Editing an antibody Fv against the tail terminator

Tail terminator sequence: MTDIKARERSAERKEFLGALLTTAIEGGVNYWAQVVEYKWDCDEPYAVLVDCEEAEEDEPERLLVDLDVIARGINKIASGEVGFYNMGYEGDSNTRMLVLNRTNGTDDRLGDYDALDADAVVQVGLFGEIVFG

Starting Fv, with VH and VL each numbered sequentially: VH: QVQLQQSGPRLVRPSQTLSLTCAISGDSITRARLAWSWIRQSPSRGLEWLGRTTVGNRWRNYYAVSVKSRITVNPDTSRNQFTLQLNSVTPEDTALYYCAREKLRPFNHYYIDYWGQGTLVTVSS VL: QSALTQPASVSGSPGQSITISCTGTSSDIGRYDSASWYQQHPDKAPKVLLYDVSKRASGVSSRFSGSKSGNTASLTISGLQAEDQADYHCSSDAGDNLLVFGGGTKLTVL

The predicted pose of the binder on its target:
């Protein structure tokens, strides 16, 4: 059991992670997930997704996407633990996401992120891998 | 209805390669959030998970340490099936072999939601 | 030599509750909420009962429940019935995308 409480995120970090979350939910995940709950205009935004392949089941699994999921996803992509490629950008996608992650999006000289990047962040945060697309 | 149908030889000689096939019906081998695995069972060892192959933006393989040097799990998307190859077998590889479907859970772990019927493979001269 | 330790056998009478333990380490059961349980009748393939420690697979009776404390996961069967007589296997994520099983437990309903 850990007795070390996680430190509160800075406002800048929360804003960056929140923007990734909203970009994913509003533009990135629709091809594989149905959004069944979504709260975006608060201090702790989140969404609940259902895999489209499970949507017609009696009790489909509810997948929570909160700032912890987003942080886990972008940290794994930025570290190179999970390989990632977005055809919409020149150069190495993991390096671009590393720079954005380190600077909370303020350094976008290698490019900003888009909905495809945000979707990848959600999938890696949820599953540890990019499993759709 | 998902079904996993196994096939392959039931007798294999020591030092040869054990090869088994699992044909999938009612599902697609490329369906997201799934993995395809092999498990074996013997009276002395119980159930042993051998390894899986997963679909993602590329196929990835994960193998149990005990067999990692000898095992390959291969998908065949054109036939909607996957295979087990276990090289350099000995009589200790005699077991009831199952193929299985695994479902990916949040936080990157799996459980087995469908099992094949089992194939008893004897390794003997 | 299984990675997870289960009792070799347990027994109970119809209508009673029994619990089967599955003990691992801080690197598997203790680290992940991934314990799963499989029921296997003689000459049949196993079938999933529980996953994610306590979630029941589709069609599984609420008589089957699961819990975890520390490095030990537990399967509890309430209202024991004759058809519950089977082998029960636990499994857990063991890190690095690997899965491990317990040694199995033979349940006898007397």
């Amino acid at each position: 059991m850990t007795d070390i409480k996680a430190r509160e995120r800075s406002a800048e970090r929360k804003e960056f992670l929140g923007a990734l979350l909203t970009t994913a939910i509003e533009g990135g995940v629709n091809y594989w997930a149905q959004v069944v709950e979504y709260k975006w205009d608060c201090d702790e935004p989140y969404a609940v997704l259902v895999d489209c392949e499970e949507a017609e089941e009696d009790e489909p699994e509810r997948l929570l996407v909160d700032l912890d999921v987003i942080a886990r996803g972008i940290n794994k992509i930025a570290s190179g633990e999970v390989g990632f490629y977005n055809m919409g950008y020149e150069g190495d996608s993991n390096t671009r996401m590393l720079v954005l992650n380190r600077t909370n999006g303020t350094d976008d000289r290698l490019g900003d992120y888009d909905a495809l990047d945000a979707d990848a962040v959600v999938q890696v945060g949820l599953f540890g891998e990019i499993v759709f697309g | 209805q998902v079904q996993l149908q196994q096939s392959g030889p039931r007798l294999v000689r020591p030092s040869q390669t054990l090869s088994l096939t699992c044909a999938i019906s009612g599902d697609s081998i490329t369906r997201a959030r799934l993995a395809w695995s092999w498990i074996r069972q013997s009276p002395s060892r119980g159930l042993e998970w051998l390894g899986r192959t997963t679909v993602g933006n590329r196929w990835r393989n994960y193998y149990a340490v005990s067999v990692k040097s000898r095992i390959t799990v291969n998908p065949d998307t054109s036939r909607n099936q996957f295979t087990l190859q276990l090289n350099s077998v000995t009589p200790e590889d005699t077991a009831l072999y199952y193929c299985a479907r695994e479902k990916l859970r949040p936080f990157n772990h799996y459980y087995i939601d469908y099992w094949g019927q089992g194939t008893l493979v004897t390794v003997s001269s | 030599q299984s990675a997870l330790t289960q009792p070799a056998s347990v027994s109970g009478s119809p209508g009673q509750s029994i619990t089967i333990s599955c003990t691992g380490t801080s690197s598997d059961i203790g680290r992940y909420d991934s314990a799963s349980w499989y029921q296997q009748h003689p000459d049949k393939a196993p079938k999933v009962l529980l996953y994610d420690v306590s979630k029941r697979a589709s069609g599984v009776s609420s008589r089957f429940s699961g819990s975890k404390s520390g490095n030990t996961a537990s399967l509890t069967i309430s209202g024991l019935q004759a058809e519950d007589q089977a082998d029960y296997h636990c499994s857990s994520d063991a890190g690095d995308n690997l899965l491990v099983f317990g040694g199995g437990t033979k349940l006898t309903v007397l």

All structures and binding changes here come from a model's predictions of each variant's interface, not from measurement.

Candidate 1. Does VH Leu104→Pro raise, lower or preserve predicted binding to the target? Prediction: It lowers it. Neither the starting Fv nor this variant is placed reliably on the target, so contacts cannot explain the drop. Proline shortens this CDR-H3 side chain and restricts the backbone, either of which could matter. The starting Fv remains the running best.

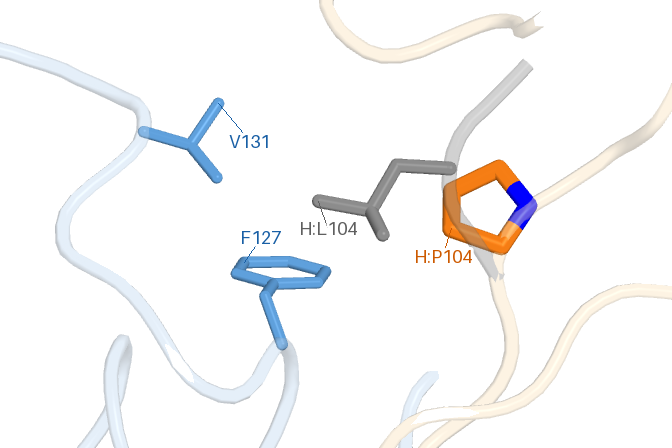
VH Leu104→Pro is shown with the old side chain in gray, the new one in orange, and target Phe127 and Val131 in blue. Each close-up shows one of several predicted models, with close polar atoms joined by dashes; a bond that most other predictions lack is treated as absent in the text.

Candidate 2. Compare the VH Ala32→Ile variant with the running best: which is expected to bind more tightly? Prediction: The running best. The edit replaces a methyl group in CDR-H1 with a bulky, branched side chain. Room may be limited here, although neither design has a dependable docked structure to show it.

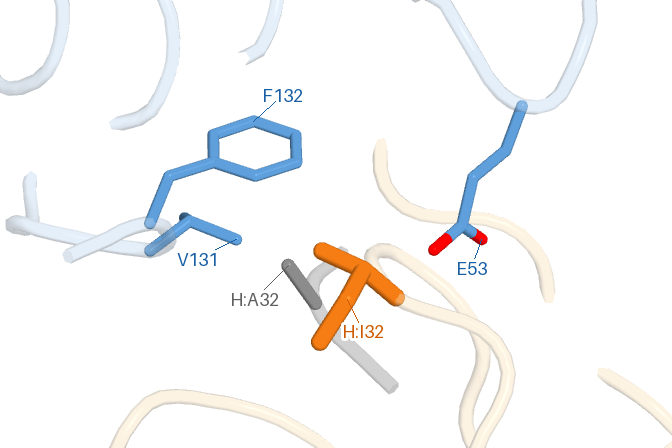
VH Ala32→Ile appears with target Glu53, Val131 and Phe132.

Candidate 3. What happens to binding when the Fv carries VH Leu104→Phe? Prediction: Binding probably deteriorates. Phenylalanine keeps this CDR-H3 position hydrophobic but brings a larger, flat ring. The contacts are uncertain, yet the result suggests that hydrophobicity alone is not enough.

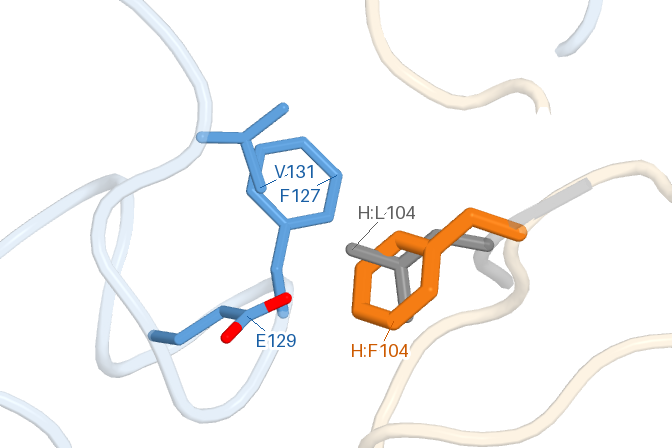
VH Leu104→Phe is drawn with target Phe127, Glu129 and Val131.

Candidate 4. Could you check whether VH Ala32→Val gives the target a stronger predicted partner than the running best? Prediction: No, a weaker one. Valine is smaller than isoleucine but also branches next to the backbone. That shared shape may suit CDR-H1 poorly, though there are no trustworthy contacts to confirm it.

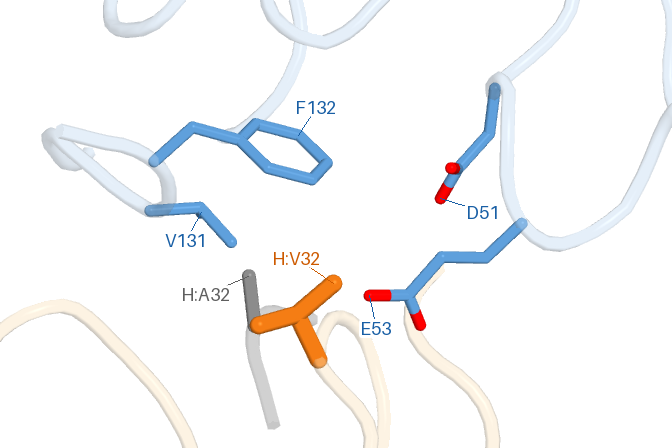
VH Ala32→Val is shown with target Asp51, Glu53, Val131 and Phe132.

Candidate 5. Is the VH Arg33→Thr variant better, worse or the same as the running best in modelled binding? Prediction: Worse. CDR-H1 trades a long, positive side chain for a short, neutral one. The Fv's placement remains unresolved, but losing positive charge plausibly reduces attraction to this acidic target.

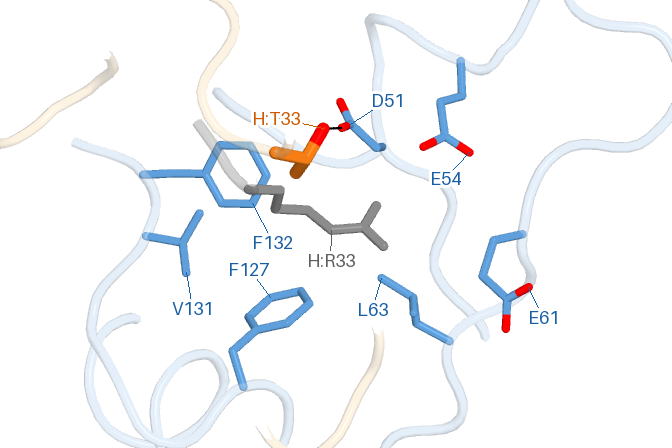
VH Arg33→Thr appears among target residues including Asp51, Glu54, Glu61, Phe127 and Phe132.

Candidate 6. Should VH Leu104→Met go into the affinity-maturation round? Prediction: No; it seems to undermine computed binding. Methionine is close to leucine in size, but unbranched and more flexible. Alongside proline and phenylalanine, it points to a preference for leucine's shape in CDR-H3, again without reliable contacts as evidence.

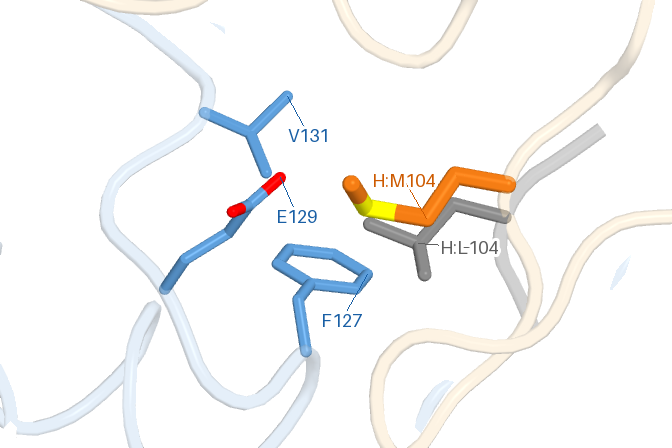
VH Leu104→Met is drawn with target Phe127, Glu129 and Val131.

Candidate 7. Does VH Arg31→Leu/Arg105→Asn/Phe107→Ser raise, lower or preserve predicted binding? Prediction: It lowers it. CDR-H1 and CDR-H3 each lose a positive charge, and CDR-H3 also loses an aromatic ring. With the edits made together and no settled binding orientation, none can be singled out.

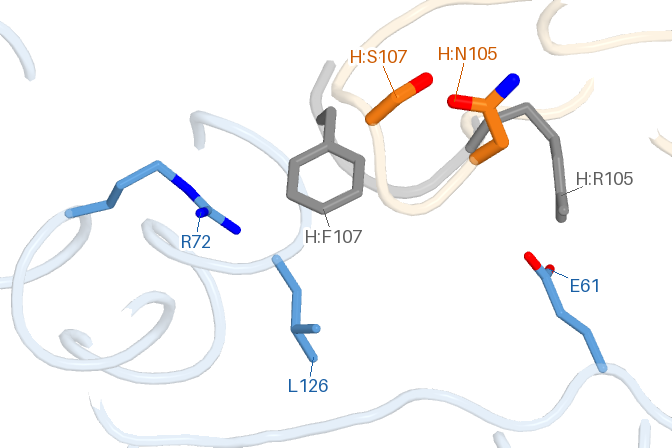
VH Arg105→Asn/Phe107→Ser is shown with target Glu61, Arg72 and Leu126.

Candidate 8. Which is expected to bind more tightly, the VH Lys103→Glu variant or the running best? Prediction: The running best, which is still the starting Fv. This edit turns a positive CDR-H3 residue negative. Repulsion from the target's many carboxylates is a reasonable guess, although neither design docks convincingly.

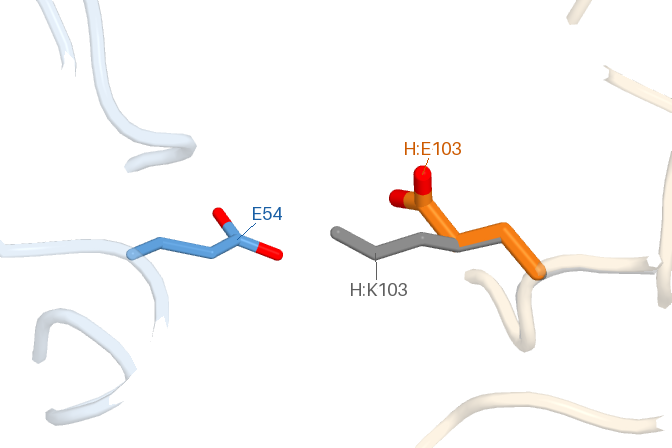
VH Lys103→Glu appears with target Glu54.

Candidate 9. What happens to binding when the Fv carries VH Arg60→Lys? Prediction: Binding probably improves. The Fv now takes a well-defined position, with Lys60 in CDR-H2 forming a salt bridge to Glu129 in the target's C-terminal loop. Since the charge is unchanged, lysine's shorter reach or smaller charged group may fit better. This variant becomes the running best.

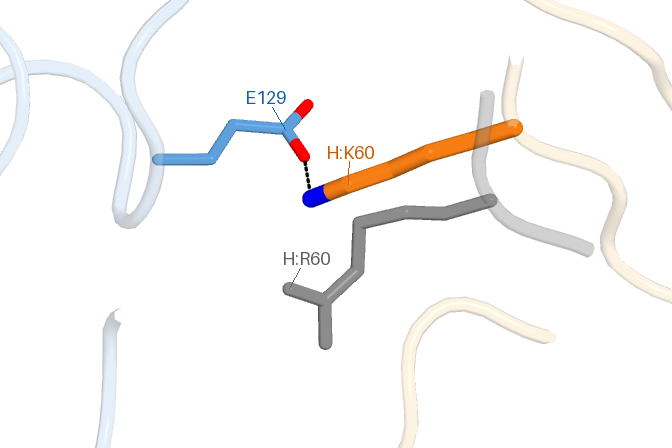
VH Arg60→Lys is drawn with target Glu129.

Candidate 10. Does VH Ala32→Gly/VH Lys60→Arg/VL Asp93→Ser give the target a stronger predicted partner than the running best? Prediction: No, a weaker one. In the running best, VH Ala32 rests against target Phe132 and VH Lys60 pairs with target Glu129, while VL Asp93 in CDR-L3 makes no consistent contact. The variant loses its clear placement. Removing the methyl group and restoring arginine are both plausible causes, but the combination cannot separate its edits.

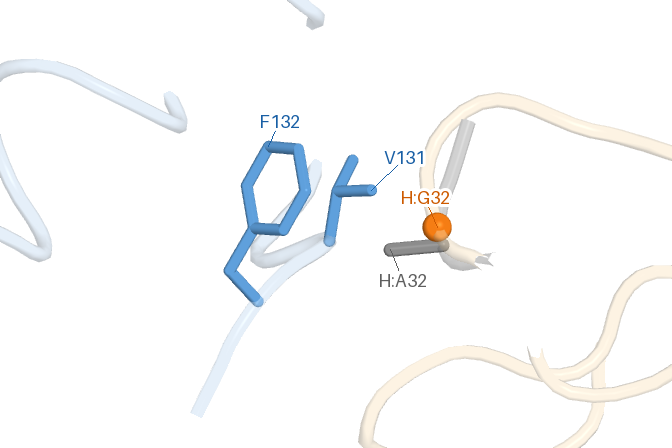
VH Ala32→Gly is shown with target Val131 and Phe132.

Candidate 11. Is VH Gly56→Ser/Asn57→Gln/Leu104→Ile better, worse or the same as the running best in modelled binding? Prediction: Far worse. Beforehand, CDR-H2 Gly56 grazes target Val131, its neighbor Asn57 lies against target Ile130, and CDR-H3 Leu104 meets target Phe127. Afterward, no dependable arrangement emerges. Larger CDR-H2 residues might crowd the target's loop, or isoleucine might fit the ring poorly; their separate effects are unknown.

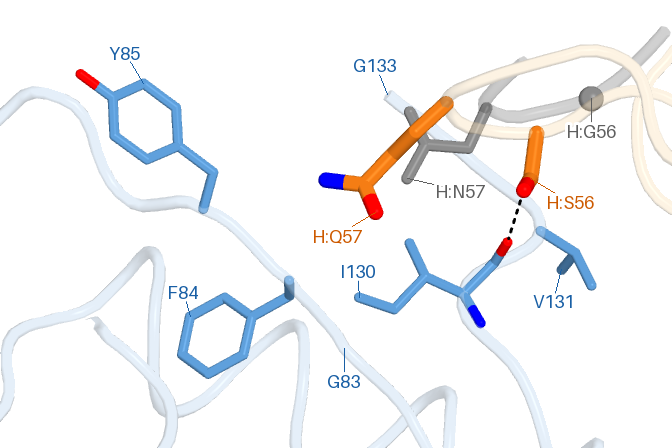
VH Gly56→Ser/Asn57→Gln appears with target residues including Phe84, Ile130, Val131 and Gly133.

Candidate 12. Should VH Arg31→Trp go into the affinity-maturation round? Prediction: No; it seems to undermine computed binding severely. Arg31 in CDR-H1 lies against Glu53 on a target helix, whereas the tryptophan variant cannot be placed with confidence. A rigid, neutral ring is probably a poor substitute for a flexible, positive side chain beside this acidic patch.

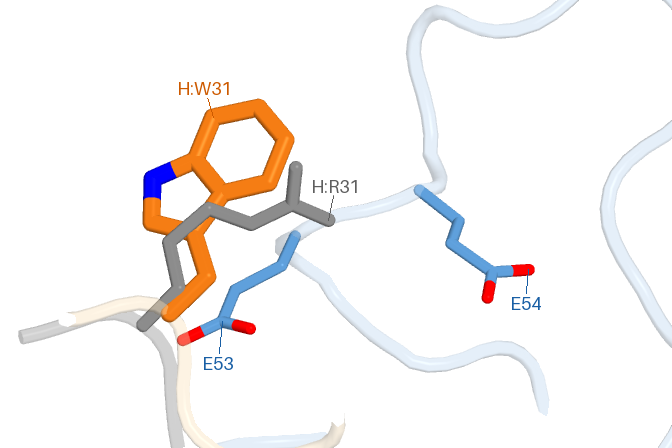
VH Arg31→Trp is drawn with target Glu53 and Glu54.

Candidate 13. Does VH Thr54→Ile/Phe107→Gly/Asn108→Glu raise, lower or preserve predicted binding? Prediction: It raises it greatly. In CDR-H3, Glu108 keeps asparagine's packing against target Phe127 and Gly128 and adds a salt bridge to target Lys76. VH Gly107 gives up phenylalanine's contact with target Arg72 but retains the backbone hydrogen bond to target Leu126. In CDR-H2, position 54 has no lasting target contact before or after, and Asn57 stops packing against target Ile130. The new charge pair and a more flexible loop may help, though no edit is isolated. All three enter the running best, joining VH Lys60.

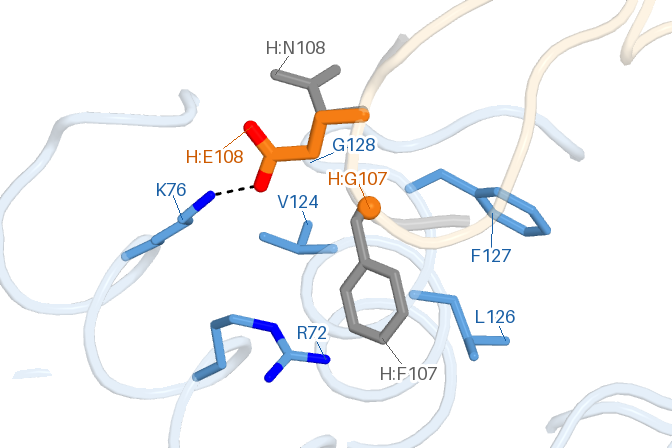
VH Phe107→Gly/Asn108→Glu is shown with target Arg72, Lys76, Val124, Leu126, Phe127 and Gly128.

Candidate 14. Compare the VH Ala32→Gly variant with the running best: which is expected to bind more tightly? Prediction: The running best. Alanine in CDR-H1 nestles against target Val131 and Phe132, while glycine only brushes target Glu53 and Val131. Given the earlier losses with valine and isoleucine, a methyl group appears to supply useful packing without excess bulk. Alanine stays.

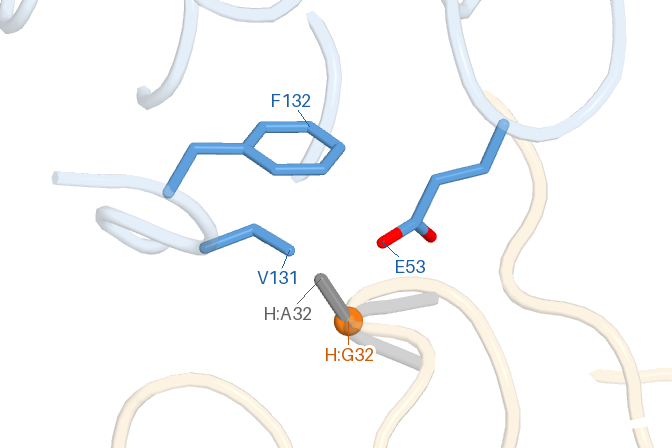
VH Ala32→Gly appears with target Glu53, Val131 and Phe132.

Candidate 15. What happens to binding when the Fv carries VH Arg105→Met? Prediction: Binding probably improves by a wide margin. Arg105 in CDR-H3 forms a salt bridge with target Glu61, and methionine packs against that residue instead. VH Arg33 also loses its bridge to Glu61 but gains packing against target Asp51. Meanwhile, VH Pro106 settles against target Leu126, and VL framework Tyr51 hydrogen-bonds to Glu61. A neutral side chain may let the surrounding residues fit more closely, outweighing the lost charge pairs. The edit is kept.

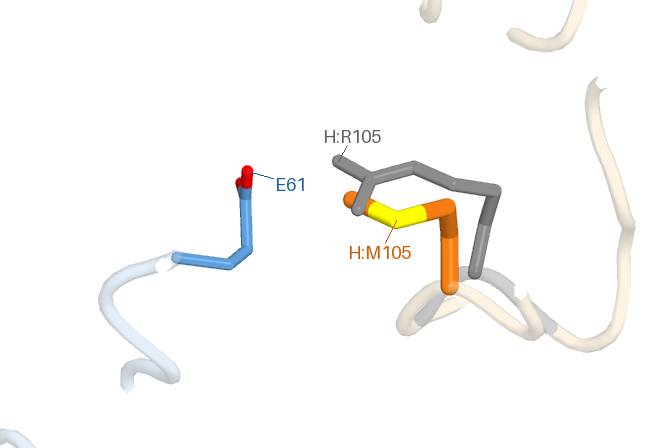
VH Arg105→Met is drawn with target Glu61.

The best design overall carries VH Thr54→Ile/Arg60→Lys/Arg105→Met/Phe107→Gly/Asn108→Glu with VL unchanged, and is predicted to bind far better than the starting Fv.

Its sequence: VH: QVQLQQSGPRLVRPSQTLSLTCAISGDSITRARLAWSWIRQSPSRGLEWLGRTIVGNRWKNYYAVSVKSRITVNPDTSRNQFTLQLNSVTPEDTALYYCAREKLMPGEHYYIDYWGQGTLVTVSS VL: QSALTQPASVSGSPGQSITISCTGTSSDIGRYDSASWYQQHPDKAPKVLLYDVSKRASGVSSRFSGSKSGNTASLTISGLQAEDQADYHCSSDAGDNLLVFGGGTKLTVL

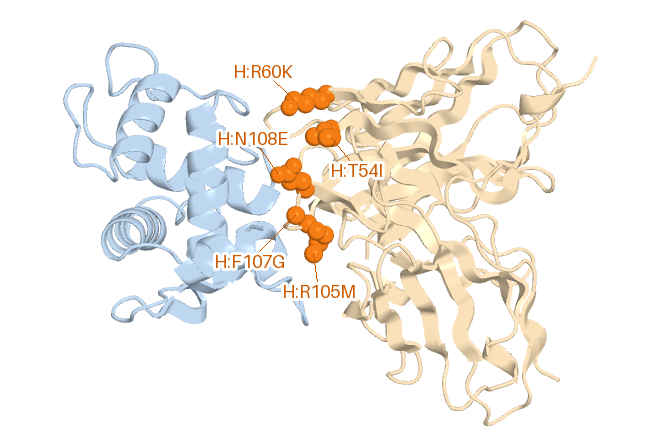
The whole final complex shows the target in pale blue, the Fv in pale orange, and side chains that differ from the start as orange spheres.

Against this target, the predictions favor positive side chains facing its acidic patches. VH Arg31 pairs with target Glu53, VH Arg33 with Asp51 and Glu54, VH Lys103 with Glu54, and VH Arg58 with Glu129. Lysine is preferred to arginine at VH 60, although its salt bridge is absent from the final model. Near target Glu61, which VL Tyr51 and Lys55 engage despite the like charge of nearby VL Asp52, neutral methionine is favored over arginine at VH 105.

The modelled hydrophobic contacts call for a small alanine at VH 32 against target Val131 and Phe132, and leucine at VH 104 against Phe127, supported by VH Pro106 against Leu63 and Leu126. VH Asn57 and Gly107 hydrogen-bond to the target's backbone, and acidic VH Glu108 complements target Lys76. VH Ile54, Gly107 and Glu108 are supported only as a set.

The predictions argue against removing positive charge at VH 31, 33 or 103, enlarging or shrinking VH Ala32, and replacing VH Leu104, even with another hydrophobic residue.